A phenylalanine at the end of a hydrophobic helix was the landmark of this site on a PASTA domain-containing protein from an unclassified Mesorhizobium. An 89-residue minibinder met the site with two helices and their connecting loop.

Target sequence: MVDFDALLFGPTYEVFGEPAKLTVKDGFPQDLTVIDKTEGIEVLDGPSVATILPAAVVRAALLAEKGIAVADLPGASLSLNGKDWTVVRHGYAPSPQGEDKGEIRLILDEVNCG

Starting binder: SPDQEMQMRIMDFMIGFMSEVISNIKKGKYRPSLRGIIGFIKTMIRIYNPILEDAKNLGIKDKKLIRRFKRVLKDFKDLLKEKEKELNQ

In silico complex, binder last:
């Protein structure tokens, strides 16, 4: 059985990943490697309704390594490519080997002064 | 069977995932050096072969799925040759 996290996602993030900082409520900034999807991904917002929302994708194993609980992701701050974002929700991306060995999509909202 | 269904889901996932990876490499959307991306492509090819062998061992008969999977593998091998040629220029 192929270990997708070690053999597929690990090398893929080394090639395409970008540095980011994630700060959960009451936590310190944690360095992450993410796939930048801030141009948008398609997200279902109801029956037969899809919306294009900015996102970032991270390995579930990396969050576990950093001690970041998935439950703490809503409301967290993400610094990525010179912009600041708030994680508004998250979901597991499709994975053939289970959620703990796959990717987590972070749905983002841009932080603006106002 | 459940084992066949799981294997088919793995193959379908790999087709989509690797097709995107190939597209990004062709567009130059990667951070490593040319040598680094060559190593990555070799790694992906090595992952592909066991998945195909497992499909054969499980008796997967979906010819369209097998053809799509083999096509992505061929595209990776062609991309490797292309990048190795660039390195030797």
């Amino acid at each position: 059985m192929v270990d997708f996290d070690a053999l597929l996602f690990g090398p893929t993030y080394e090639v395409f990943g970008e540095p980011a900082k994630l700060t959960v409520k009451d936590g310190f900034p944690q360095d992450l490697t993410v796939i930048d999807k801030t141009e948008g991904i398609e997200v279902l917002d109801g029956p037969s309704v899809a919306t294009i929302l900015p996102a970032a994708v991270v390995r579930a194993a990396l969050l576990a390594e950093k001690g970041i609980a998935v439950a703490d992701l809503p409301g967290a701050s993400l610094s990525l490519n010179g912009k600041d974002w708030t994680v508004v929700r998250h979901g597991y991306a499709p994975s053939p080997q289970g959620e703990d060995k796959g990717e987590i999509r972070l749905i983002l909202d841009e932080v603006n002064c106002g | 069977s459940p084992d066949q269904e799981m294997q088919m889901r793995i193959m379908d996932f790999m087709i989509g995932f690797m097709s995107e990876v190939i597209s990004n490499i062709k567009k130059g959307k990667y951070r490593p050096s040319l040598r680094g991306i060559i190593g990555f492509i070799k790694t992906m090819i090595r992952i592909y072969n066991p998945i195909l062998e497992d499909a054969k061992n499980l008796g997967i008969k979906d010819k369209k799925l097998i053809r799509r999977f083999k096509r992505v593998l061929k595209d990776f091998k062609d991309l490797l040759k292309e990048k190795e040629k660039e390195l030797n220029q």

All structures and effects described here were predicted by computer, not measured. Each variant was made from the baseline, the best binder up to that point.

## Variant 1: position 40

For this binder, p.Phe40His was predicted to help binding. On helix 2, histidine kept target Pro11, Thr12 and Val15 but lost Phe16. A more polar ring may have suited the threonine's surroundings. The mutation was retained.

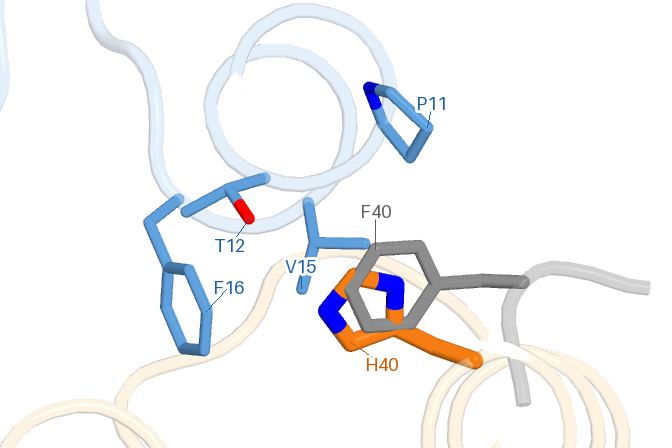
p.Phe40His, old side chain gray and new orange, with target Pro11, Thr12, Val15 and Phe16 in blue. Each close-up shows one of several predicted models, with close polar atoms joined by dashes; the text counts only contacts that most of the models share.

## Variant 2: positions 13 and 24

With p.Phe13Tyr and p.Asn24Phe, both on helix 1, predicted recognition was poorer than in the baseline. Binder Phe24 added target Ile35 and Lys37, but Tyr13 lost target Leu8 and Pro94, perhaps because its hydroxyl fitted the nonpolar pocket badly. Neither was kept.

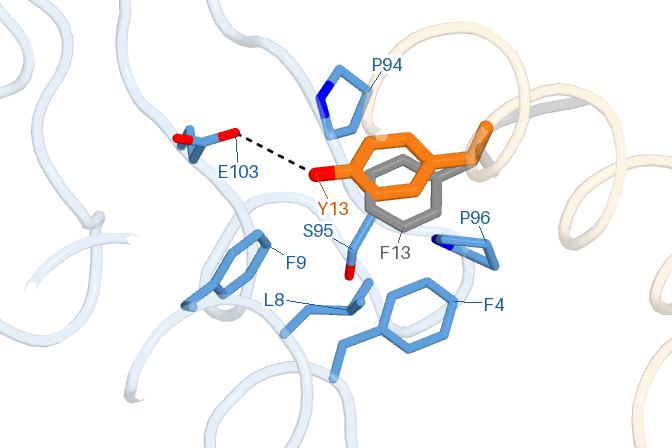
p.Phe13Tyr among target Phe4, Leu8, Phe9 and Pro96.

## Variant 3: positions 32 and 40

A binder carrying p.Pro32Ala and p.His40Tyr was predicted to bind more strongly. In the loop, Ala32 touched target Phe16 as well as Val15. Tyr40 also reached target Phe16 and hydrogen-bonded to Thr12, plausibly combining phenylalanine's reach with histidine's polarity. Both entered the baseline.

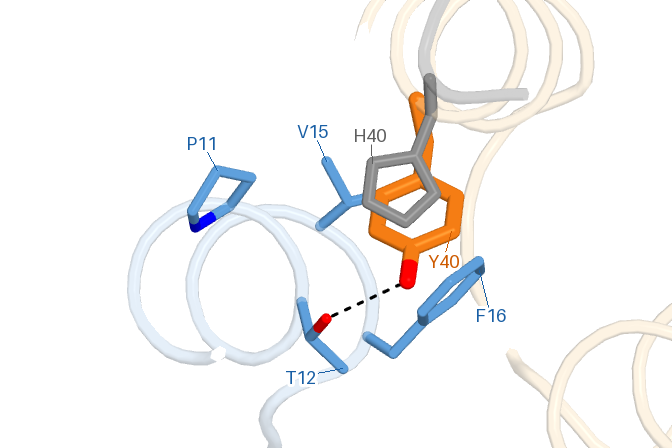
p.His40Tyr beside target Pro11, Thr12, Val15 and Phe16.

## Variant 4: positions 17 and 31

With p.Phe17Ile and p.Arg31His, the modelled association was weaker than in the baseline. Ile17 only grazed target Leu8 and Phe9, where the ring had packed. His31 gained hydrogen bonds but forfeited arginine's salt bridges to target Glu18 and Asp36. Either loss could have mattered, and the baseline stood.

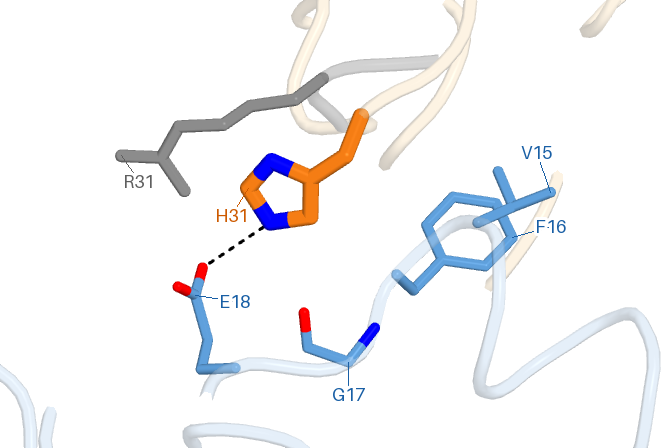
p.Arg31His near target Val15 to Glu18, with the old binder superimposed on the new pose.

## Variant 5: positions 10 and 40

Together, p.Ile10Val and p.Tyr40Ile were predicted to hinder binding severely and were dropped. No reliable pose emerged, leaving the new contacts unknown. Ile10 had rested on target Phe4 and Pro96, and Tyr40 on the target helix, so smaller side chains may have loosened both patches.

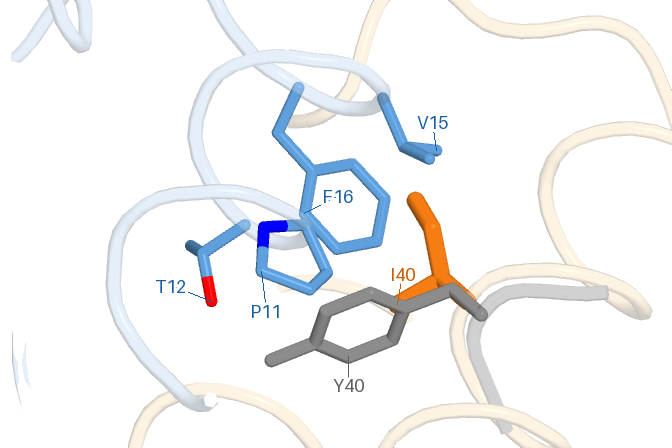
p.Tyr40Ile superimposed on the earlier pose, with target Pro11, Thr12, Val15 and Phe16.

## Variant 6: position 23

In the p.Ser23Tyr variant, computed recognition roughly equalled the baseline's. Neither side chain made lasting contact with the target from this helix 1 position, and serine stayed.

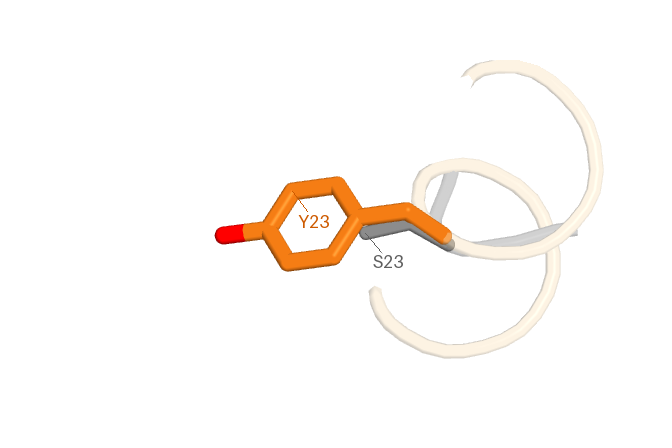
p.Ser23Tyr, with no target residue near enough to draw.

## Variant 7: positions 13, 29 and 40

A binder with p.Phe13Glu, p.Lys29Gln and p.Tyr40Leu was predicted to bind far more weakly and was discarded. It could not be placed with confidence. Possible causes included a charge facing target Phe4, Leu8 and Phe9, removal of the lysine paired with target Glu39, and loss of the tyrosine ring.

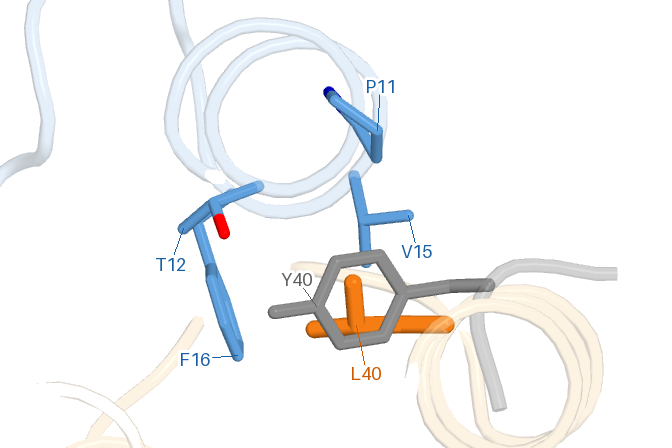
p.Tyr40Leu with target Pro11, Thr12, Val15 and Phe16.

## Variant 8: positions 17 and 47

With p.Phe17Tyr and p.Ile47Ser, the modelled association was stronger, and both were adopted. Tyr17 kept target Leu8 and Phe9 while trading Thr12 for a hydrogen bond to Glu103. Ser47 on helix 2 loosened contact with target Leu7, making tyrosine the likelier, though unproven, contributor.

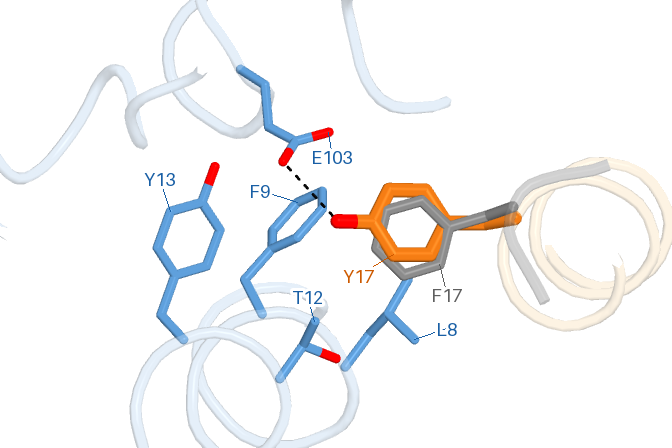
p.Phe17Tyr near target Leu8, Phe9, Thr12 and Glu103.

## Variant 9: positions 10, 18 and 24

Together, p.Ile10Gln, p.Met18Asn and p.Asn24Asp were predicted to help binding. Gln10 preserved isoleucine's packing and hydrogen-bonded to target Gln97 and the Val2 backbone, while Asp24 formed a salt bridge with target Lys37. These gains apparently outweighed Asn18's retreat from target Leu8 and the loss of binder Tyr40's hydrogen bond. All three were carried forward.

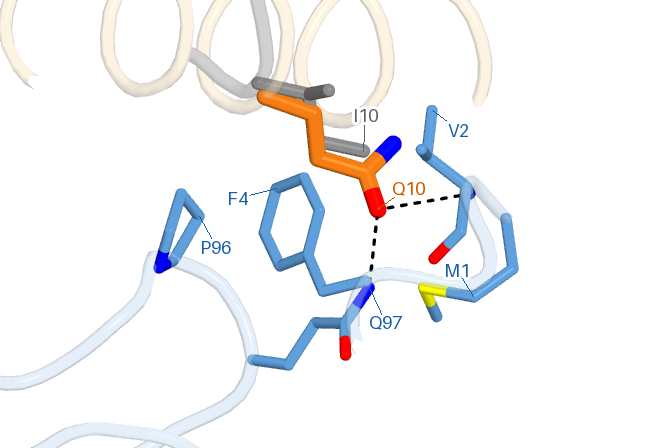
p.Ile10Gln among target Val2, Phe4, Pro96 and Gln97.

## Variant 10: positions 7 and 17

With p.Gln7Met and p.Tyr17Ile, predicted recognition was about equal to the baseline's. Ile17 lost target Phe9 and Glu103. Possibly in compensation, Met7 settled against target Val2, and binder Ser47 hydrogen-bonded to the backbone of target Leu7. Neither mutation was kept.

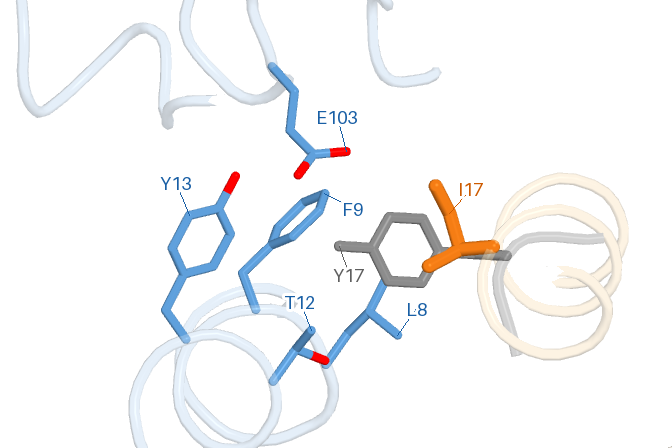
p.Tyr17Ile near target Leu8, Phe9 and Glu103.

## Variant 11: positions 7, 9 and 20

A binder bearing p.Gln7Ile, p.Arg9Ile and p.Glu20Trp on helix 1 was predicted to bind more weakly and was set aside. Position 7 remained marginal, Ile9 drew back from target Pro96, and Trp20 gave up the salt bridge to target Lys37. Binder Gln10 also lost its hydrogen bond to target Gln97, so several losses may have contributed.

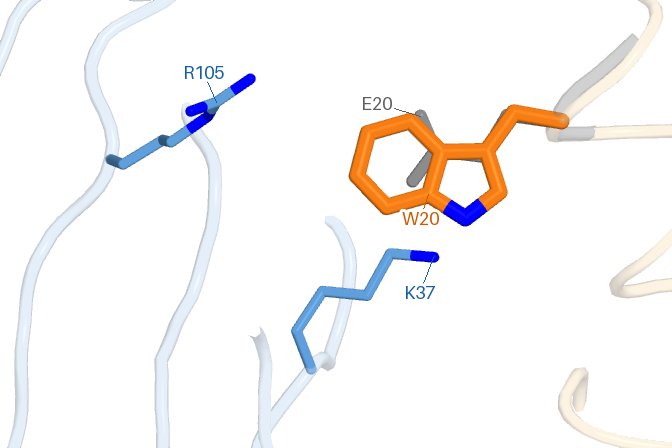
p.Glu20Trp with target Lys37 and Arg105.

## Variant 12: position 29

In the p.Lys29Leu variant, the modelled association was about as strong as before. Leucine lay against target Glu39, which the loop's lysine by then only brushed. A nonpolar contact with an acidic residue probably offered little, and lysine remained.

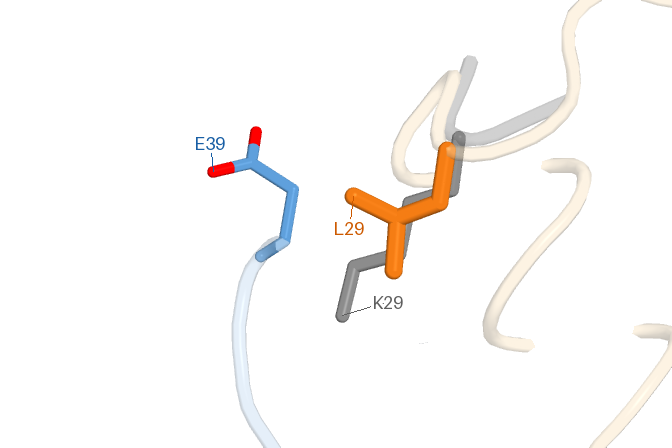
p.Lys29Leu beside target Glu39.

## Variant 13: positions 43 and 44

The helix 2 pair p.Thr43Val and p.Met44Leu was predicted to be roughly binding-neutral. Both positions still met target Pro11, and Leu44's loss of target Leu8 seemed tolerable. The baseline was unchanged.

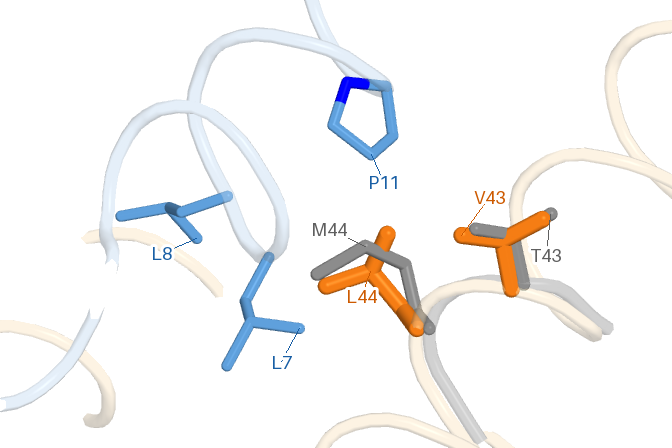
p.Thr43Val and p.Met44Leu with target Leu7, Leu8 and Pro11.

## Variant 14: positions 7, 13 and 40

With p.Gln7Phe, p.Phe13Leu and p.Tyr40Met, computed recognition was far poorer than in the baseline. Phe7 engaged target Val2, but Leu13 lost target Leu8 and Phe9, and Met40 lost target Thr12 and Phe16. Aliphatic chains apparently covered the target helix less well than rings. None was retained.

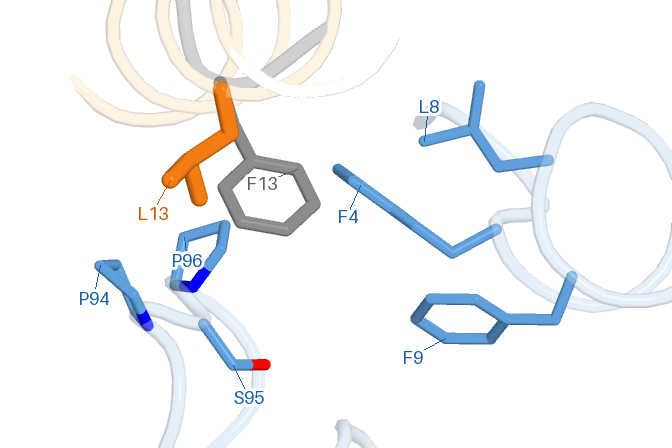
p.Phe13Leu among target Phe4, Leu8, Phe9 and Pro96.

## Variant 15: positions 18, 30 and 43

A binder with p.Asn18Met, p.Tyr30Val and p.Thr43Phe was predicted to bind more weakly and was dropped. Met18 packed against target Leu8, Val30 kept target Phe16, and Phe43 added target Leu7. These contacts did not explain the decline, although binder Arg9, Ile37 and Met44 lost some packing.

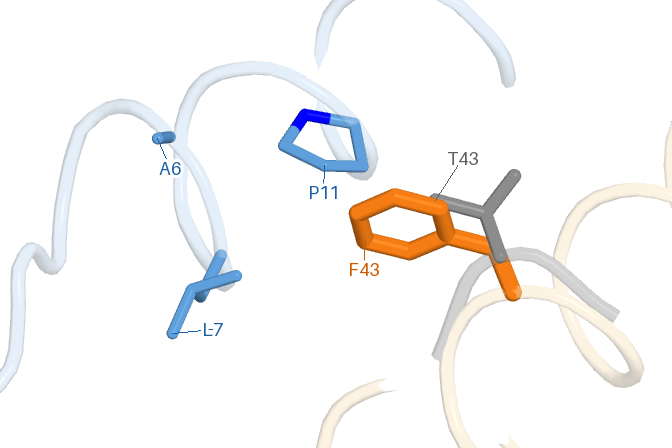
p.Thr43Phe near target Ala6, Leu7 and Pro11.

## Variant 16: position 31

In the p.Arg31Met variant, the modelled association was about as strong as the baseline's. Methionine still touched target Glu18 but made no salt bridge to it or to Asp36, suggesting that those pairs added little. Arginine stayed.

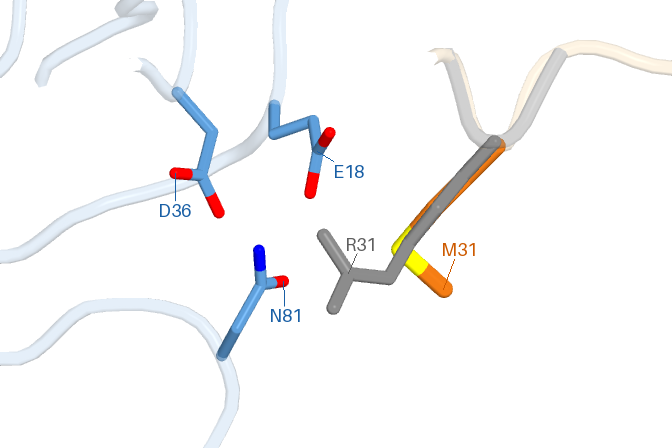
p.Arg31Met with target Glu18, Asp36 and Asn81.

## Variant 17: positions 40 and 51

Together, p.Tyr40Val and p.Ile51Glu were predicted to hinder binding greatly. Val40 no longer reached target Pro11 or Thr12, Glu51 lost target Leu7, and binder Tyr17 parted from target Glu103. A short side chain and a new charge probably left helix 2 poorly matched to the hydrophobic surface. Neither was kept.

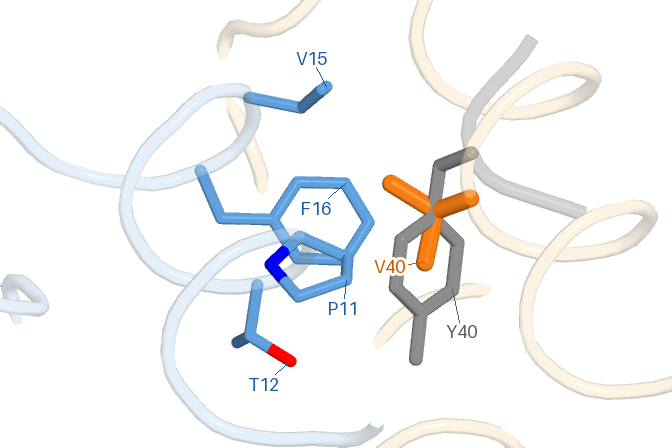
p.Tyr40Val beside target Pro11, Thr12, Val15 and Phe16.

## What the predictions favored

Variant 9 was the best overall, with predicted binding far better than the starting binder's. It carried p.Ile10Gln, p.Phe17Tyr, p.Met18Asn, p.Asn24Asp, p.Pro32Ala, p.Phe40Tyr and p.Ile47Ser, and its interface was confidently modelled.

Final binder: SPDQEMQMRQMDFMIGYNSEVISDIKKGKYRASLRGIIGYIKTMIRSYNPILEDAKNLGIKDKKLIRRFKRVLKDFKDLLKEKEKELNQ

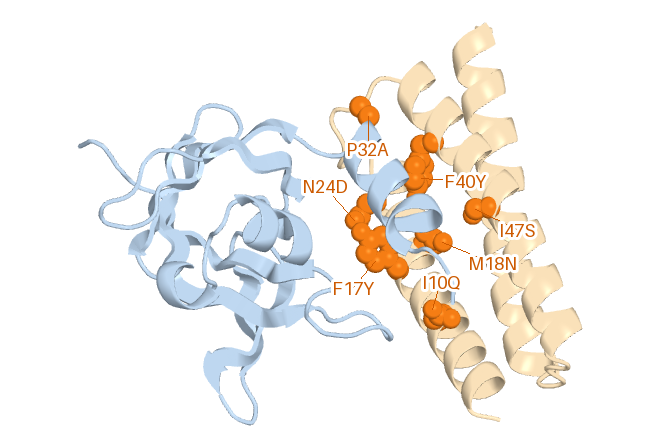
The final complex, target pale blue and binder pale orange, with side chains that differ from the start as orange spheres.

The predictions favored aromatic rings against the target helix: binder Phe13 among target Phe4, Leu8, Phe9 and Pro96, and a polar ring such as Tyr40 across target Pro11, Thr12, Val15 and Phe16. Binder Val21, Ile25, Tyr30, Ala32 and Ile37 completed a largely nonpolar cradle for the landmark Phe16.

Around this core, they favored matched polar groups: binder Gln10 for target Gln97 and the Val2 backbone, Tyr17 for target Glu103, and acids at 20 and 24 for target Lys37. These preferences came from combined mutations, and Tyr17 was replaceable in one setting. Binder positions 23, 29 and 31 each tolerated a very different side chain.

The changes to avoid were replacing Phe13 and putting an aliphatic residue at position 40. Neither was tested alone, but every variant lacking Phe13 fared worse, and every variant without a ring at 40 was predicted to bind far more weakly.